Q: How does a small protein grip a site where hydrophobic side chains lie beside acidic ones, so that covering the first risks cutting the second off from water? That is the problem on this Roadblock/LAMTOR2 domain-containing protein from Myxococcota.

The target is: MNLKVVNQLLAEVEDGLMGGLAASDVFSKSSGMSVAGIRSSPKACALFNILCERIMETIKKSGLPVPDYLNETMLRLGDEGVVMIVVVDLTDKYRWGMAVDCSKAQLGILVSVVLPDIKPRLREALR

The starting minibinder is: MKETEAQKMIRELVALGKKNKVFRELMIRYLKRVIKDPDEYANPFGLDEEELKELLRRLEKLSQ

A: It offers nonpolar side chains to the target's Met18, Ile109 and Val113, and arginines to its Asp117. All structures and binding outcomes here are computed predictions, not measurements. Each variant alters the template, meaning the best binder so far.

Q: Binder Arg29 forms a salt bridge with target Asp117, near the target's like-charged Arg121, while Ala42 grazes target Ser112. What does R29K+A42T do?

A: It ranks far worse, and the binder cannot be placed reliably. Lysine keeps the charge, so arginine's reach or shape may matter, but the threonine could also be responsible.

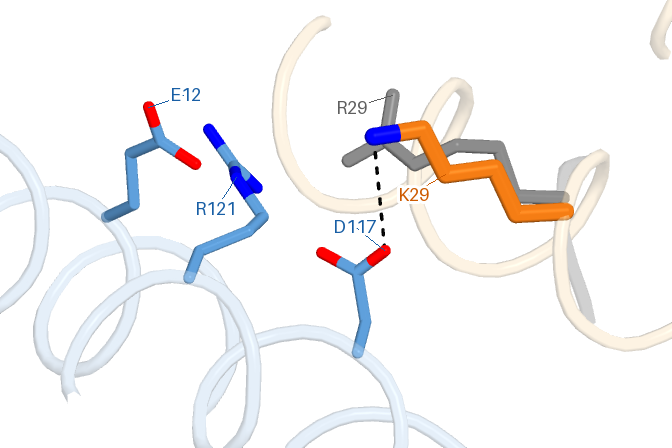
R29K near target Glu12, Asp117 and Arg121, with the old side chain gray, the new one orange and target residues blue. In every panel, a dashed line is a polar contact in that particular model; the discussion ignores those that don't recur across predictions.

Q: And V22L+L26K? In the binder's second helix, Val22 rests on target Glu12 and Asp15, and Leu26 on Asp117.

A: The calculation strongly disfavors it and finds no dependable arrangement. Leucine may crowd position 22, or lysine may be costly to bury even beside acids.

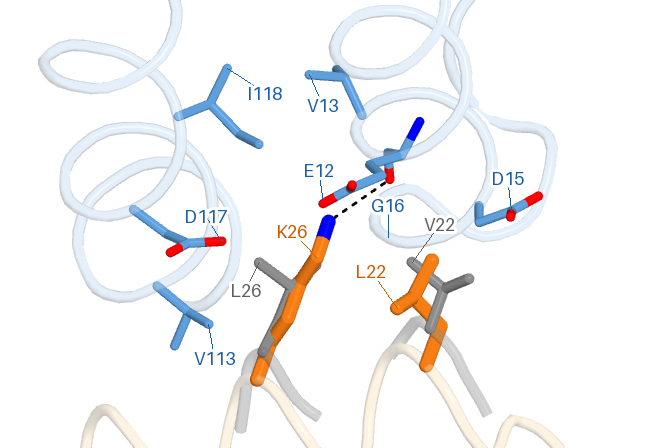
V22L+L26K with target Glu12, Asp15 and Asp117.

Q: R33I+P44K replaces an arginine paired with target Asp117 and a loop proline lying against target Gly108 and Ser112. How does it fare?

A: It comes out far behind, with its docking uncertain. Losing either the salt bridge or proline's rigidity could explain that.

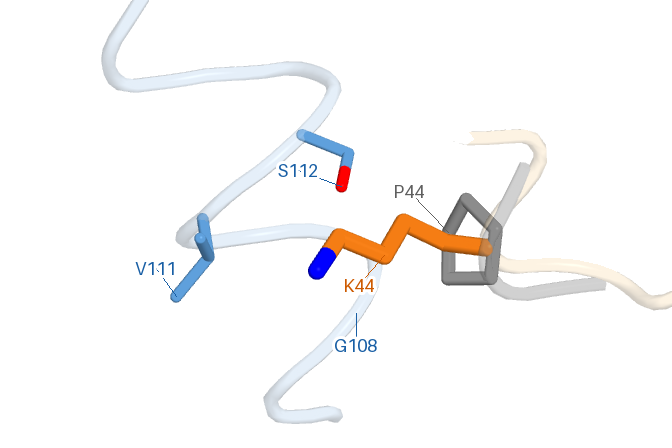
P44K laid onto the template's pose, beside target Gly108, Val111 and Ser112.

Q: Binder Phe23 touches target Met18 and Ile109, and the loop's Phe45 touches target Ile109 and Val113. What about F23Y+F45K?

A: That ranks much worse, with no trustworthy pose. Both substitutions bring polar groups to a hydrophobic patch, probably a poor match, though their effects cannot be separated.

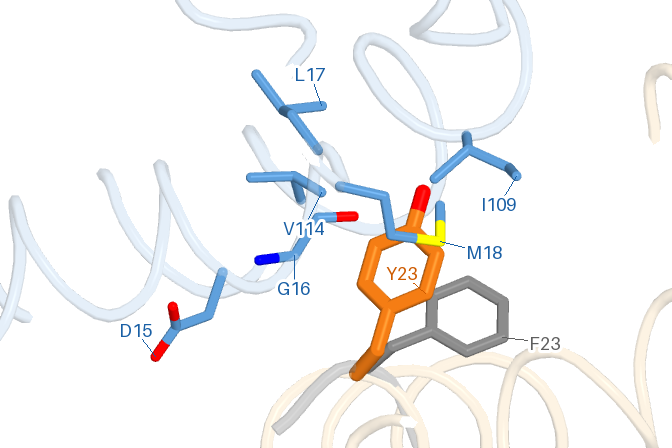
F23Y overlaid on the template's pose, near target Gly16, Met18 and Ile109.

Q: In K19Q+R33G, the first helix's Lys19 has no steady target partner, while Arg33 has Asp117. What happens?

A: The variant falls far behind and has no clear placement. Glycine removes the salt bridge and tends to loosen helices, making it the likelier cause.

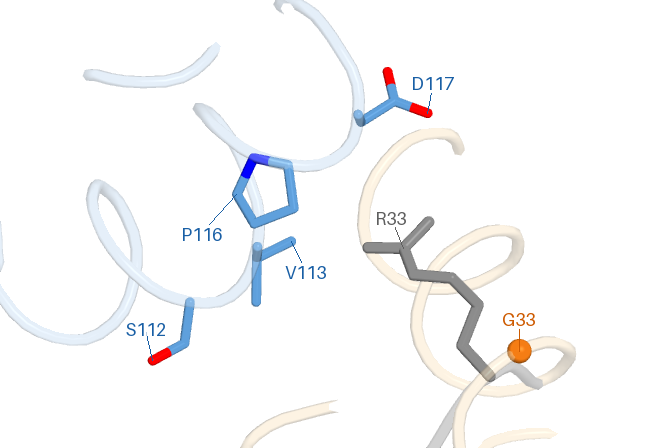
R33G with target Ser112, Val113, Pro116 and Asp117.

Q: Binder Leu26 and Arg33 both meet target Asp117. How does L26Y+R33H rank?

A: Far worse, and the complex is too uncertain to read. Histidine is shorter than arginine and mostly neutral, so it probably cannot keep the salt bridge. Tyrosine's own effect is unknown.

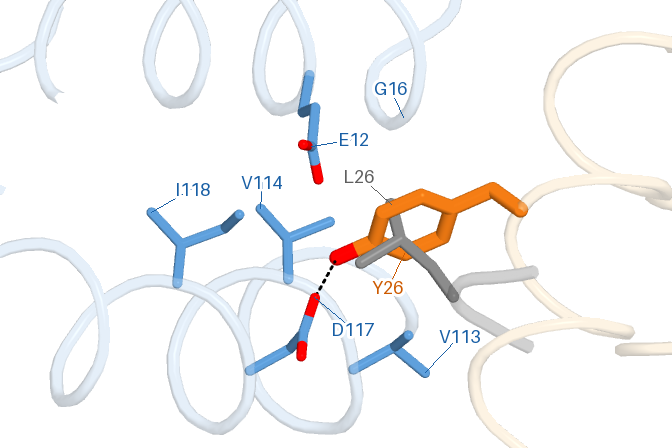
L26Y with target Glu12, Gly16, Val114, Asp117 and Ile118.

Q: What of R33G+A42L, which changes that same partner of target Asp117 and the alanine skimming target Ser112?

A: It is heavily disfavored, without a credible pose. Both variants containing Gly33 do badly, which suggests the lost arginine matters, though neither isolates it.

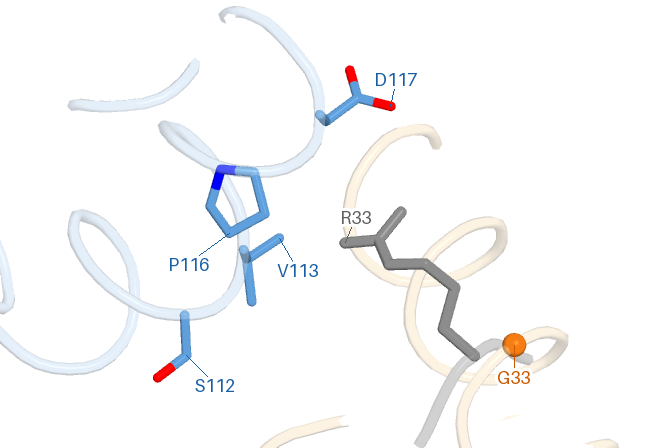
R33G beside target Ser112, Pro116 and Asp117.

Q: R29S+P44Y changes the other arginine on target Asp117, plus the proline over target Gly108 and Ser112. Where does it land?

A: Far behind the starting design, which remains the template. No reliable contacts emerge. Serine cannot form a salt bridge, and tyrosine may be too bulky for proline's place.

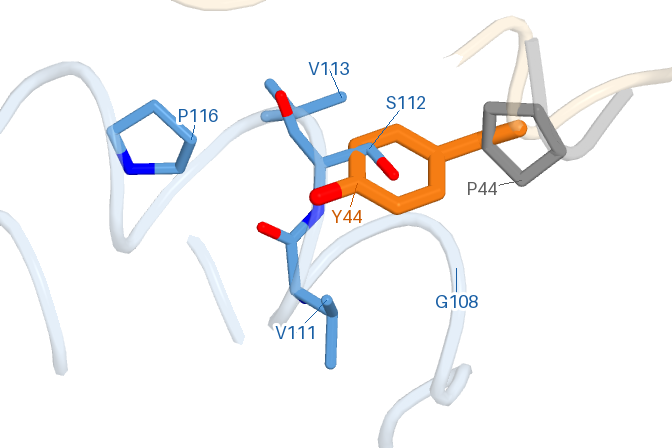
P44Y laid onto the template's pose, near target Gly108, Val111 and Ser112.

Q: In E12K+L26F, the binder's own Glu12, in its first helix, has no steady target contact, and Leu26 leans on target Asp117. What is predicted?

A: It comes out far ahead and becomes the template. Phe26 reaches the target's Glu12, Gly16, Val114 and Ile118 as well as Asp117, while Lys12 finds no lasting partner. The ring probably fills space that leucine leaves open. Still, the charge reversal may help near an acidic site, so neither substitution earns sole credit.

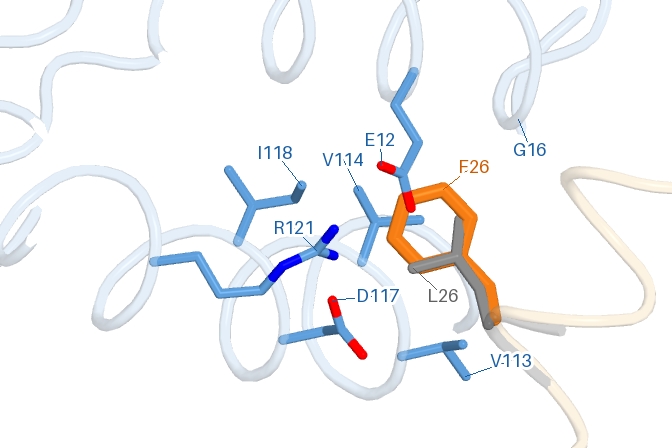
L26F among target Glu12, Gly16, Val114, Asp117 and Ile118.

Q: Binder Arg29 now bridges target Glu12 and Asp117. What does R29W do alone?

A: It ranks far worse, leaving the binding geometry unresolved. A large neutral ring presumably cannot stand in for a positive charge between acids.

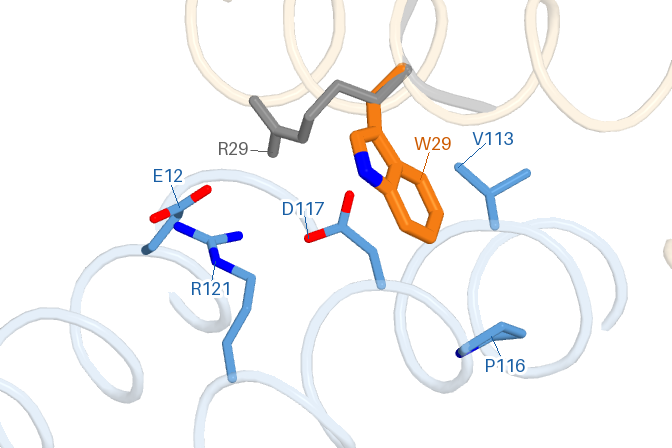
R29W overlaid on the template's pose, with target Glu12, Asp117 and Arg121.

Q: And R33D, at the neighboring salt bridge to target Asp117?

A: The calculation disfavors it sharply and gives no convincing complex. Attraction likely turns to repulsion, and this time the loss belongs to position 33 alone.

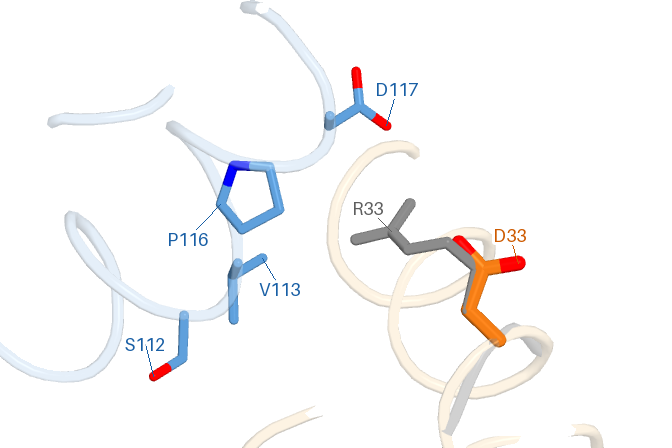
R33D laid onto the template's pose, near target Pro116 and Asp117.

Q: Leu16 in the binder's first helix touches target Met18, and Ala42 only brushes target Ser112. How about L16M+A42E?

A: This ranks better and is carried forward. Met16 stays against Met18, while Glu42 gains a hydrogen bond to Ser112. That bond is a plausible reason, although flexible methionine may also fit more comfortably.

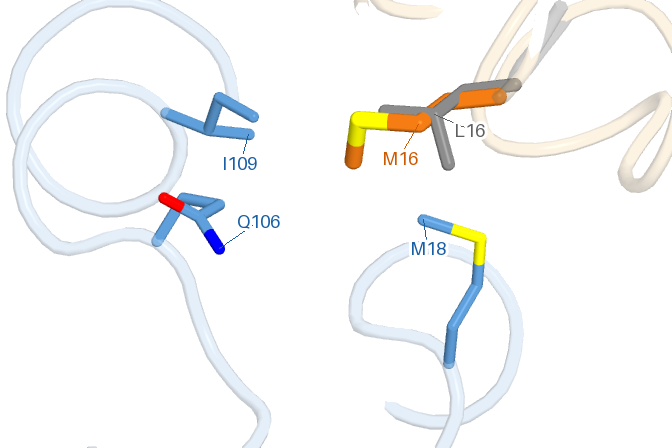
L16M with target Met18, Gln106 and Ile109.

Q: F23I changes the ring lying on target Met18 and Ile109. What follows?

A: The variant trails far behind, with no well-defined pose. Hydrophobicity alone seems insufficient, as the smaller, branched isoleucine probably cannot cover the same surface as a flat ring.

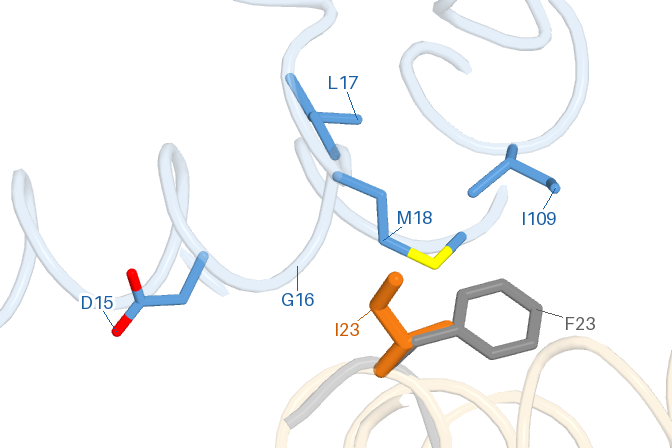
F23I overlaid on the template's pose, beside target Gly16, Met18 and Ile109.

Q: R29K+E42N alters the bridges to target Glu12 and Asp117 and the hydrogen bond to target Ser112. How does it compare?

A: It ranks much worse, and its placement is doubtful. Lysine again appears a poor replacement for arginine, but the shorter asparagine might also miss Ser112.

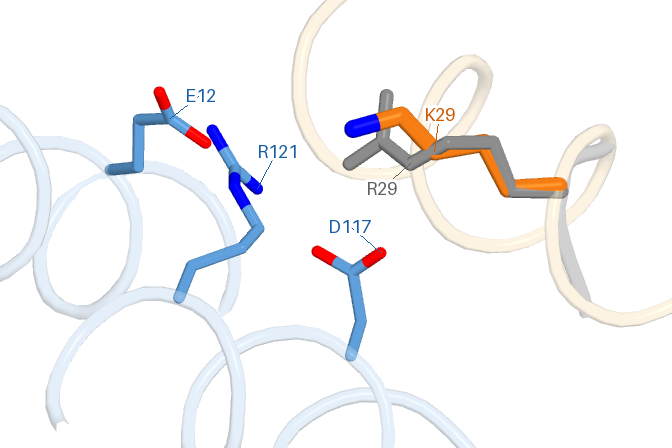
R29K with target Glu12, Asp117 and Arg121.

Q: Binder Val22 sits against target Glu12, Asp15 and Gly16. What does V22T bring?

A: It is favored by the calculation and becomes the template. Thr22 keeps those contacts and adds a hydrogen bond to Asp15. Threonine has nearly valine's shape, so it probably preserves the fit while giving the acid a hydroxyl partner.

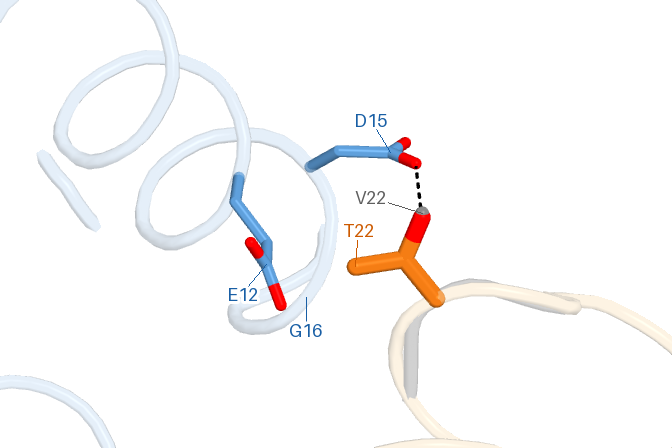
V22T with target Glu12, Asp15 and Gly16.

Q: And K8R, at a first-helix lysine with no consistent target contact?

A: The ranking is about level, so the template keeps Lys8. Arg8 has no steady partner either, and keeping the same charge away from the interface probably changes little.

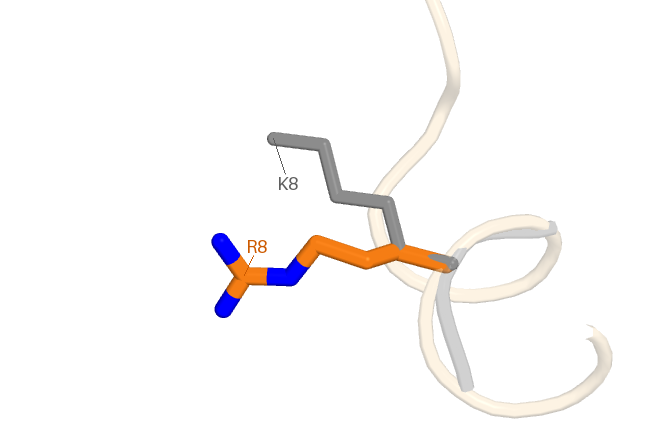
K8R, with no target residue near enough to draw.

Q: What does R29N do to the binder, given that arginine's bridges to target Glu12 and Asp117?

A: It puts it far behind in the prediction. Asn29 holds no steady contact, and the interface shifts. Binder Met16 trades target Met18 for Gln106, Asn20 loses its hydrogen bond to the backbone of target Asp15, and Thr22 leaves target Glu12. Phe23 and Phe26 pick up target Gly16 and Asp15, respectively. The arginine may therefore help keep the whole binder aligned.

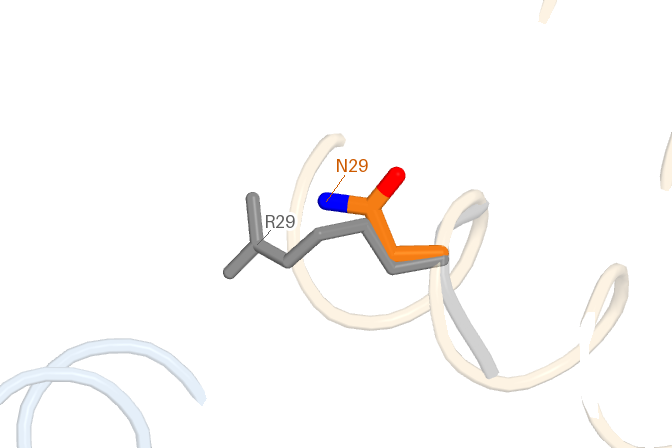
R29N, with the template laid onto the new pose and no target residue near enough to draw.

Q: Tyr30, in the binder's second helix, lies on target Ser112 and Val113. What about Y30Q?

A: It is strongly disfavored. Gln30 still touches Val113 and hydrogen-bonds to the backbone of Ser112. Binder Arg29 and Arg33 gain packing against target Asp117, but Pro44 loses target Gly108. The new bond apparently does not repay the loss of the broad ring.

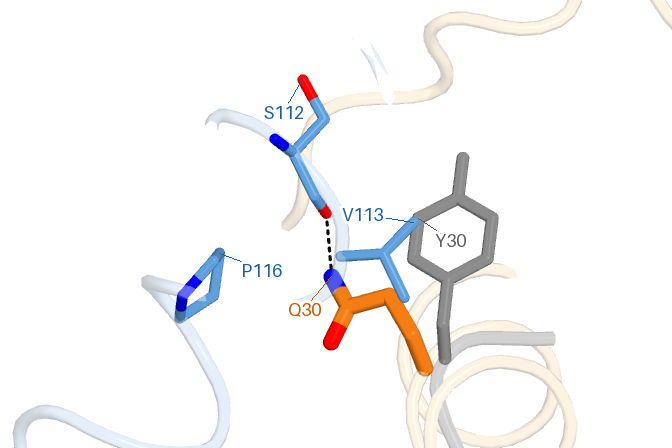
Y30Q with target Ser112, Val113 and Pro116.

Q: Which design is best overall?

A: The one carrying E12K+L16M+V22T+L26F+A42E, which ranks far better than the start and has a confidently predicted interface.

Its sequence is: MKETEAQKMIRKLVAMGKKNKTFREFMIRYLKRVIKDPDEYENPFGLDEEELKELLRRLEKLSQ

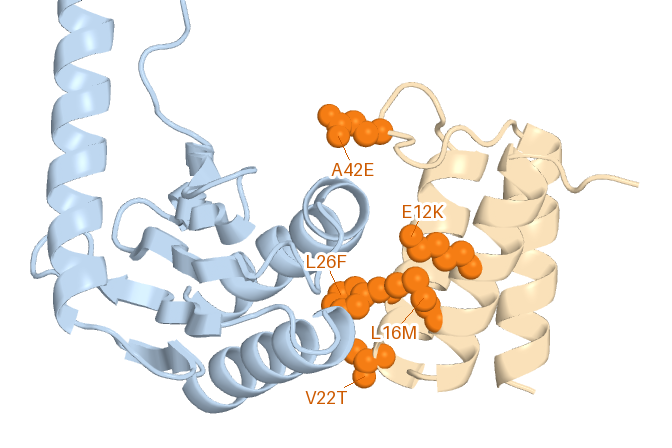
The final complex, with the target pale blue, the binder pale orange and side chains that differ from the start as orange spheres.

Q: What does this target want from a binder?

A: The predictions favor aromatic packing bordered by polar partners. On the binder's second helix, Phe23 covers target Met18 and Ile109, Phe26 reaches target Val114 and Ile118, and Tyr30 covers target Ser112 and Val113. Binder Met16, Met27, Pro44 and Phe45 extend that surface.

For the target's acids, they favor Arg29 between Glu12 and Asp117, Arg33 on Asp117, and a small hydroxyl-bearing Thr22 beside Asp15. Binder Asn20 and Glu42 add hydrogen bonds, though Glu42, like Phe26 and Met16, is favored only as part of a pair of substitutions.

They argue against replacing either arginine, trading the rings at 23 and 30 for smaller side chains and, less certainly, putting lysine into the packed surface. A new hydrogen bond seems most useful where the existing packing survives.